A binder to this site on an AlpA family transcriptional regulator from Gammaproteobacteria faces a problem of mixed chemistry. The largely helical surface sets aromatic and aliphatic side chains among acidic and basic ones, so covering its nonpolar parts also means accommodating the charges beside them.

The target sequence was: MNDPKHSGVLRPPQAAEYLGMTTRHLYNVAERDPTFPRKIVFSARCVGWRREALDAWLKEKERAA

The binder was a nanobody (VHH), starting from: DVQLVESGGGLVQAGGSLRLSCAASGFTFSDHNMYWGRQAPGKGREWVSFISASGSYTAYASSVKGRFTISRDNAKNTLYLQMNNLKPEDTALYYCAKMAWEDVSLIVSWGQGTQVTVSS

Predicted starting complex, target first:
């Protein structure tokens, strides 16, 4: 049961889990790394990131590793 | 010290199946995203599949989607890759990898790998 379909947009807790970091760490990375994907703002308190953008960013980080 | 030890590789005919295992030690396995990569002779490394720390998220390279299944058993500190309907193109050294963040840098630790050879 356990290859769930991924939404196109991950909210902060899901994005952090996807990247393997805490939500606090996610926000620190987003603030400090200019290459981090731009967030999508649905409303003042509803933000997220496209999974494809996170994938592309991870692949660049893996290459640099 | 981080240790990742892959097993389960071997020689198999096209259309066959193999199950790879990766035994992890030296870190809290359940806190880390893990992935399988592979490297064919004379080629660069190719990521194959990814699974999040809890197992809630998985992803696959298009070349293996529908044929390979990644899973993990956090109680046993073990990562798995079930490979079905194998093709000669899947011949490679398969390695598991641990992802860790050092601030904004991704640090990757990987094992020595296990050879998979698919004959036609």
């Amino acid at each position: 049961m356990n290859d769930p379909k991924h939404s196109g947009v991950l909210r902060p807790p899901q994005a952090a889990e996807y990247l393997g970091m805490t939500t606090r760490h996610l926000y620190n990375v987003a603030e400090r790394d200019p290459t981090f994907p731009r967030k999508i703002v649905f409303s003042a308190r509803c933000v997220g990131w496209r999974r494809e953008a996170l994938d592309a960013w991870l692949k660049e980080k893996e290459r640099a590793a | 010290d981080v240790q990742l030890v892959e097993s389960g590789g071997g020689l198999v005919q096209a259309g066959g199946s193999l199950r790879l295992s990766c035994a992890a030690s030296g870190f809290t396995f359940s806190d880390h995203n893990m992935y399988w990569g592979r490297q064919a002779p004379g080629k660069g490394r190719e990521w194959v599949s990814f699974i999040s720390a809890s197992g809630s998220y998985t992803a696959y390279a298009s070349s293996v989607k529908g044929r390979f299944t990644i899973s993990r058993d956090n109680a046993k500190n073990t990562l798995y890759l079930q490979m079905n309907n194998l093709k000669p193109e899947d011949t490679a050294l398969y390695y598991c990898a641990k992802m860790a963040w050092e601030d904004v840098s991704l640090i990757v630790s990987w094992g020595q790998g296990t050879q998979v050879t698919v004959s036609s």

Residues are numbered sequentially along each chain, not by an antibody scheme. All structures and outcomes here were predicted by computation, and none was tested in the laboratory. Each mutant was made from, and compared with, the best design so far, called the incumbent.

The first mutant carried V104D in CDR3, and its predicted binding was far weaker. The valine had rested against target V29 and D33, with a backbone hydrogen bond to target K61. The mutant could not be placed reliably on the target, but a carboxylate would plausibly be unwelcome beside a nonpolar side chain and another aspartate.

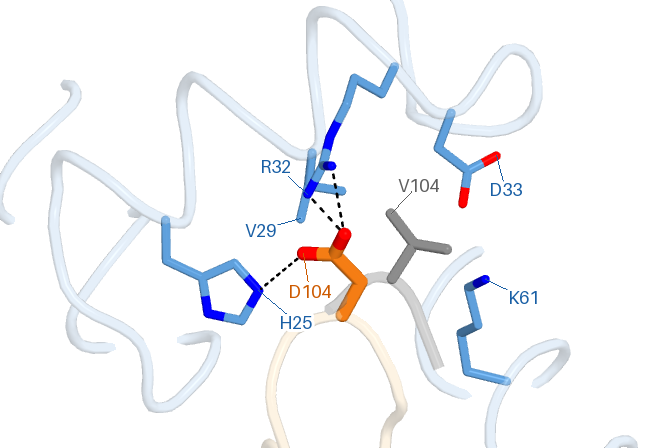
V104D is shown with target H25, V29, R32, D33 and K61, with the old side chain in gray, the new one in orange and target residues in blue. The close-ups each come from a single predicted structure, whose polar contacts are dashed; only those that persist from model to model count as bonds in the text.

Y57A, in CDR2, was expected to reduce affinity. The tyrosine had lain across target Q14, E17 and Y18, a stretch of helix that a methyl group is too small to cover. Lost surface contact was the likely cause, although the mutant's binding geometry remained uncertain.

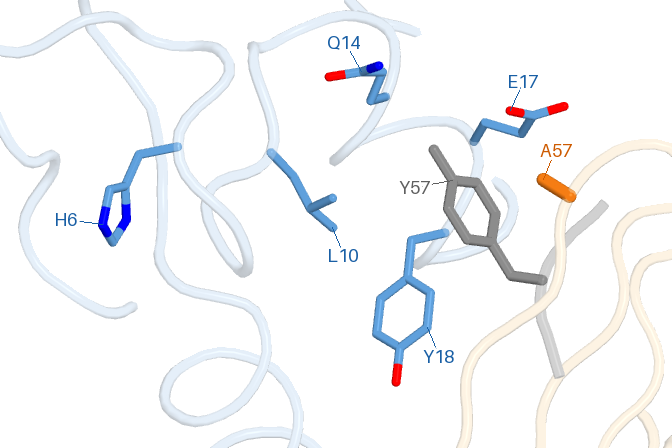
Y57A is shown with target L10, Q14, E17 and Y18.

The CDR1 edit N33A was predicted to impair binding. Asparagine had formed a hydrogen bond to the backbone of target Y18, which an alanine side chain cannot do. No dependable complex emerged, so the importance of that bond could only be inferred.

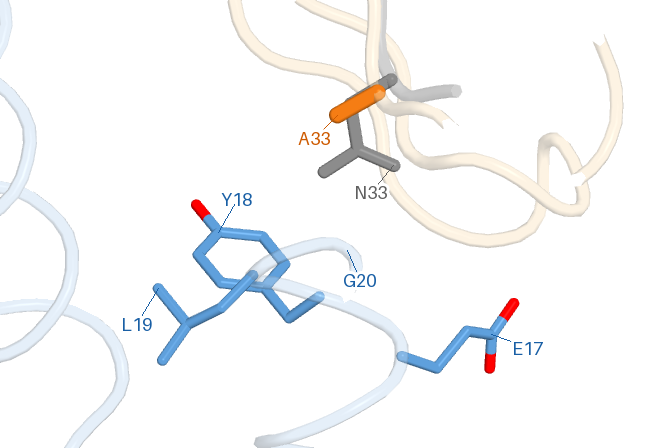
N33A is shown beside target E17, Y18, L19 and G20.

With S52K in CDR2, the nanobody was expected to be a much weaker binder. Serine had only grazed target E17. Although lysine might seem a natural partner for that glutamate, the mutant had no well-defined placement, perhaps because the long, charged chain did not fit the space available.

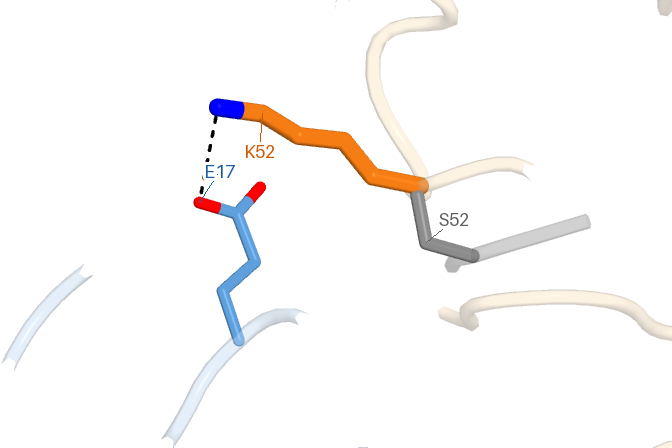
S52K is shown next to target E17.

A59R, also in CDR2, was predicted to improve binding greatly. Where alanine had scarcely reached target Y18, arginine formed salt bridges with target D55 and E62 and lay against target K59. Pairing with both acids apparently outweighed the nearby positive charge of that lysine. Elsewhere, binder L106 gained contact with target A65, while binder Y57 lost contact with target Q14. This mutant replaced the starting design as the incumbent.

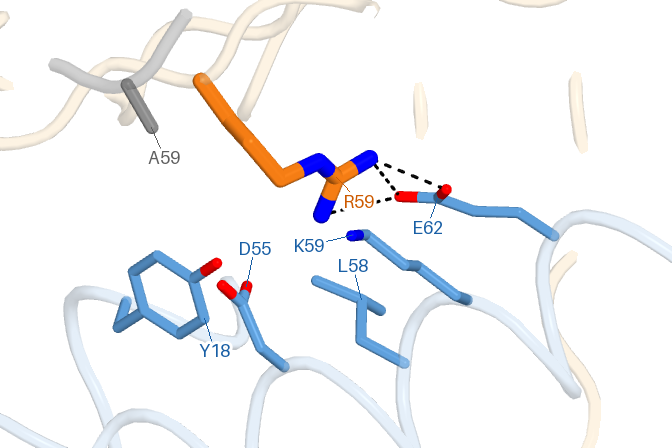
A59R is shown with target Y18, D55, L58, K59 and E62.

The neighboring edit T58M left predicted binding about the same. The threonine had used its backbone to hydrogen-bond to target R51, whereas methionine merely brushed that residue. Binder M99 meanwhile gained contact with target L58. Either the changes offset each other or both mattered little, and the edit was not kept.

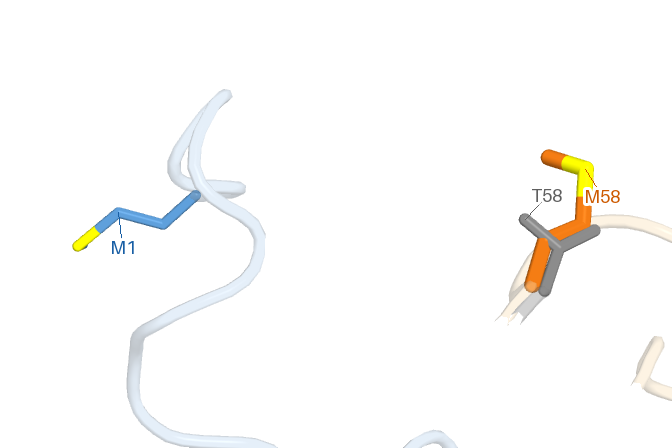
T58M is shown with target M1.

T58I, at the same position, was expected to reduce affinity. Isoleucine lost the backbone bond to target R51 and made no persistent contact of its own. Next door, binder R59 came to lie against target R51, leaving target K59 and giving up its salt bridge to target E62. Since methionine had shed the backbone bond without evident cost, the disturbed arginine was the likelier explanation.

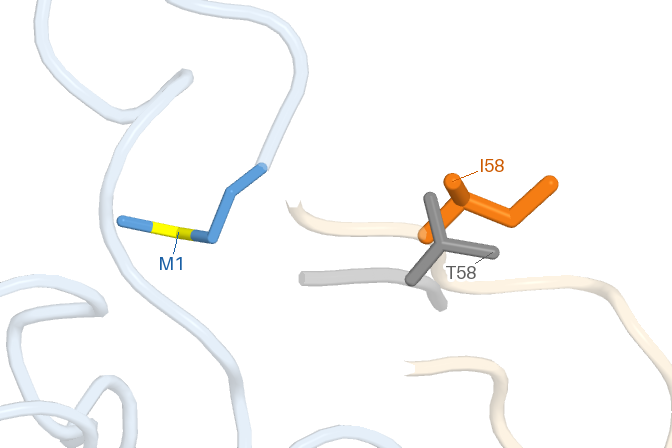
T58I is shown with target M1.

When the binder received R59K, the modelled interface deteriorated. The new lysine kept the salt bridge to target D55 but not the one to E62, and binder L106 lost contact with target A65. Positive charge alone seemed insufficient: arginine's broad guanidinium group can span two carboxylates more readily than lysine's single amino group.

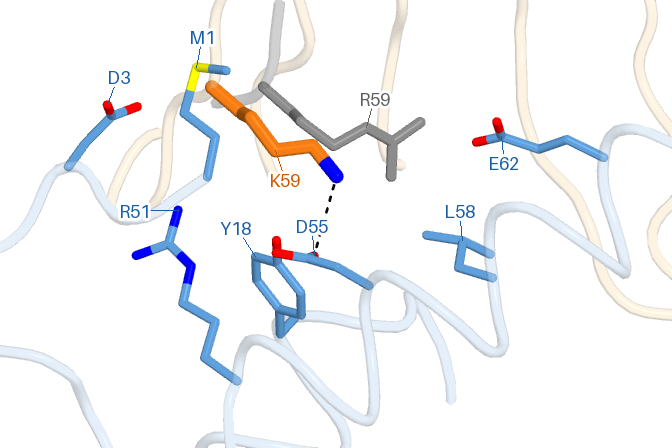
R59K is shown with target Y18, R51, D55, L58 and E62.

T58N was expected to leave affinity essentially unchanged. Asparagine preserved the backbone hydrogen bond to target R51, although binder L106 again lost contact with target A65. The side chain at binder position 58 appeared to contribute little directly, and threonine stayed.

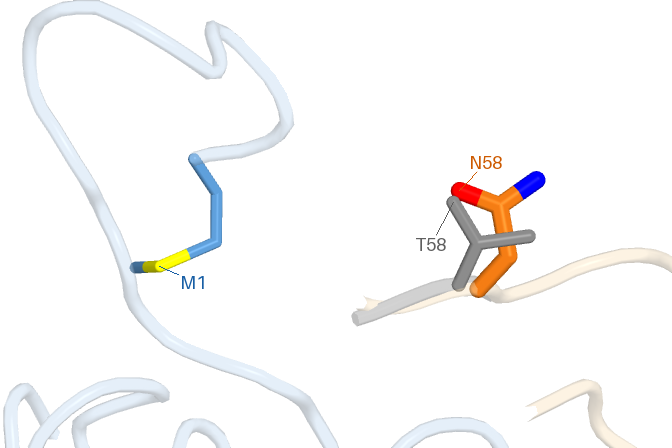
T58N is shown with target M1.

The CDR2 edit S52T was expected to enhance affinity. In place of serine's marginal contact with target E17, threonine packed against target Y18, and binder M99 gained contact with target L58. The extra methyl group probably filled a small space beside the aromatic ring while keeping the side chain compact. The incumbent now carried S52T and A59R.

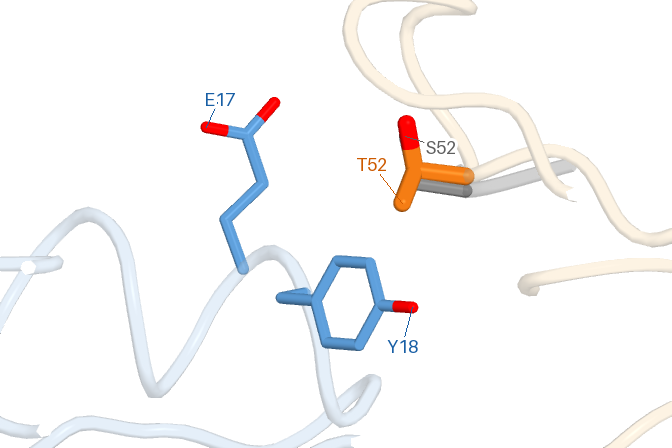
S52T is shown beside target E17 and Y18.

Y57F made no appreciable difference to predicted binding. In the incumbent, this tyrosine touched target L10, E17 and Y18, and phenylalanine retained the contacts with L10 and Y18. Taken with the alanine mutant, this suggested that the ring mattered more than its hydroxyl group. Tyrosine was retained.

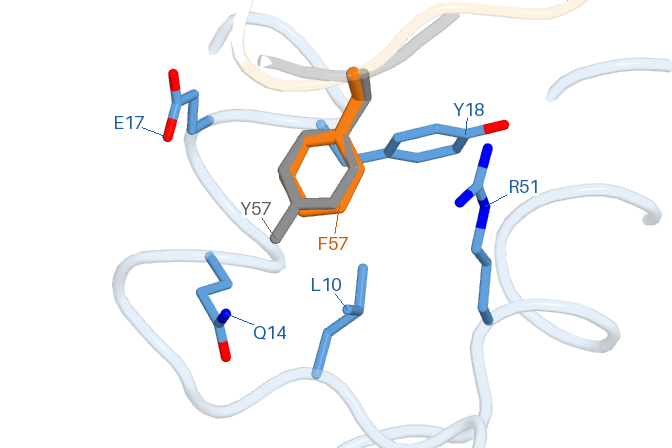
Y57F is shown with target L10, Q14, E17, Y18 and R51.

With F50I in CDR2, predicted binding was weaker. Phenylalanine had packed against target Y18 and L58, while isoleucine lost both contacts and only skimmed target E62. Both side chains are hydrophobic, so the reach and flat face of the ring were probably what the site required.

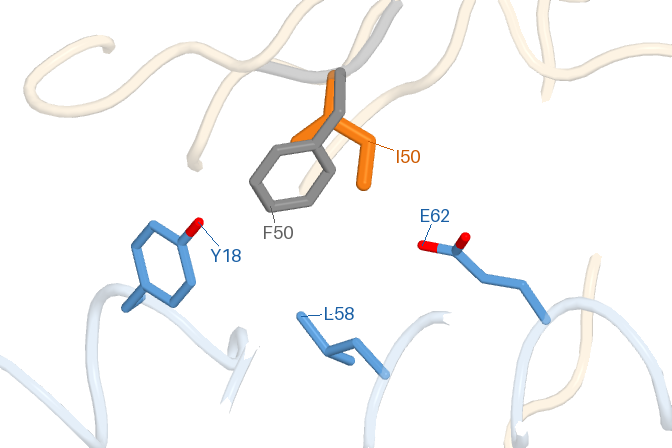
F50I is shown with target Y18, L58 and E62.

F50Y, at the same position, was predicted to improve binding. Tyrosine preserved the ring's contacts with target Y18 and L58 and added a hydrogen bond to the backbone of Y18. Unlike the seemingly dispensable hydroxyl at binder position 57, this one had a polar partner, which probably accounted for the gain. F50Y joined S52T and A59R in the incumbent.

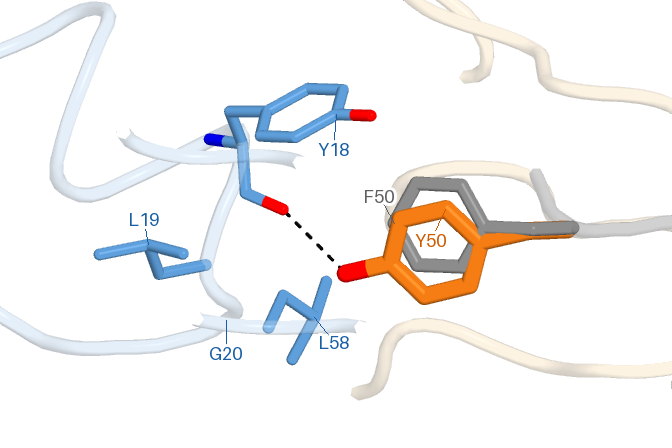
F50Y is shown with target Y18, L19, G20 and L58.

The R59A mutant, which restored the starting residue, was expected to be a weaker binder. The salt bridges to target D55 and E62 gave way to glancing contacts with target Y18, R51 and D55. In the binder's framework, R45 gained a salt bridge to target E62, and W47 shifted from target E62 to K59. These gains apparently did not make up for the arginine, especially as binder T52 also lost contact with target E17, and binder M99 with target L58.

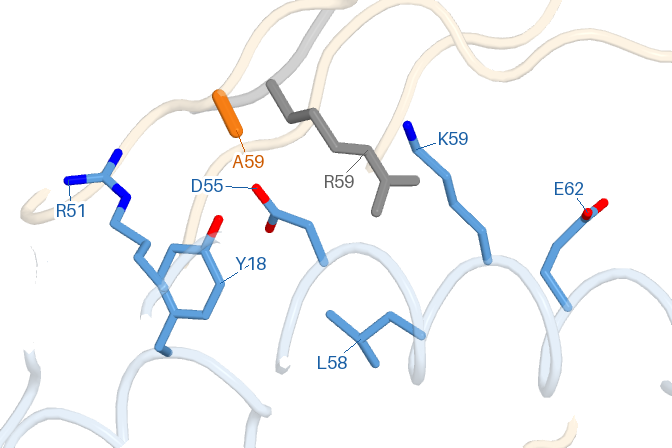
R59A is shown with target Y18, R51, D55, K59 and E62.

On introduction of T52N in CDR2, the modelled interface deteriorated sharply. The incumbent's threonine sat against both target E17 and Y18, but asparagine hardly engaged either, and binder N33 lost a hydrogen bond to the backbone of target E17. Like the earlier lysine, the longer, polar amide seemed ill suited to a space that accepted serine and favored threonine.

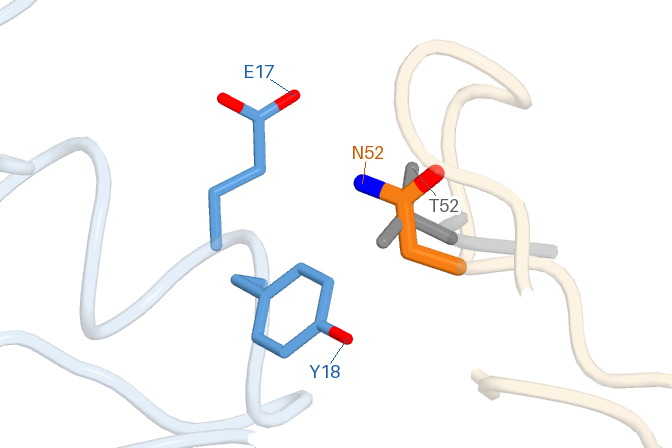
T52N is shown beside target E17 and Y18.

L106T, in CDR3, was predicted to impair binding severely. Leucine had lain against target K61, E62 and A65, whose side chains all offer nonpolar carbon, even where they end in a charge. The shorter, more polar threonine presumably covered this surface poorly, though the mutant yielded no trustworthy complex in which to check.

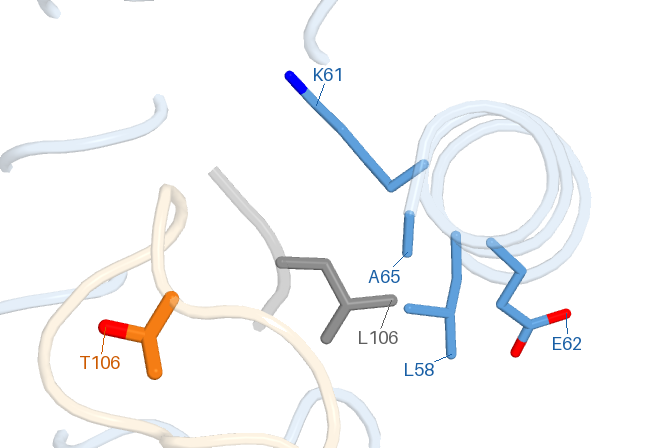
L106T, laid onto the earlier design's pose, is shown with target L58, K61, E62 and A65.

The best design overall combined F50Y, S52T and A59R, all in CDR2. Its interface was modelled with confidence, and its predicted binding was far stronger than that of the starting nanobody.

Its sequence was: DVQLVESGGGLVQAGGSLRLSCAASGFTFSDHNMYWGRQAPGKGREWVSYITASGSYTRYASSVKGRFTISRDNAKNTLYLQMNNLKPEDTALYYCAKMAWEDVSLIVSWGQGTQVTVSS

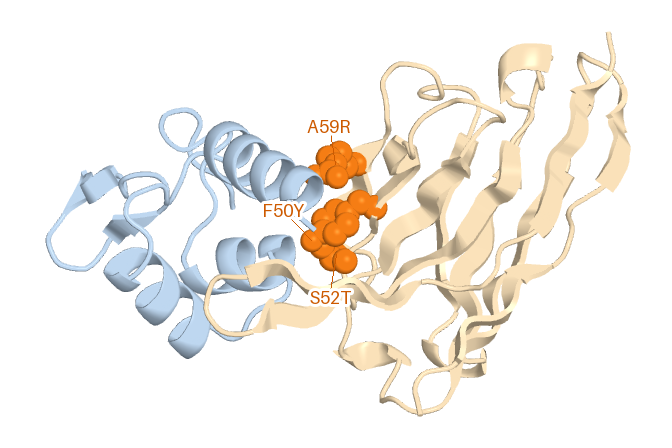
The whole final complex is shown with the target in pale blue, the binder in pale orange and the side chains that differ from the start as orange spheres.

Around target E17 and Y18, the predictions favored a binder that combined aromatic packing with hydrogen bonds to the backbone. That meant tyrosine at binder position 50, compact threonine at 52, either tyrosine or phenylalanine at 57, and asparagine at 33. Opposite target D55 and E62, they favored arginine at binder position 59, which engaged both acids. In CDR3, they preferred the aliphatic V104 and L106, despite the charged target residues nearby.

Other binder residues contributed contacts but were never varied, so their preferences remained unknown. Binder W101 lay against target M21, H25, W57, L58 and K61, and binder D103 paired with target R32. Binder S54 and S56 hydrogen-bonded to target E17, as did binder Y35 to target E62.

The predictions weighed most heavily against lysine or asparagine at binder position 52, aspartate at 104 and threonine at 106. They also disfavored removing the ring at 50 or 57, removing the amide at 33, and replacing the arginine at 59, even with lysine. Binder position 58 tolerated threonine, methionine or asparagine, but not isoleucine, which appeared to draw the neighboring arginine away from one of its acidic partners.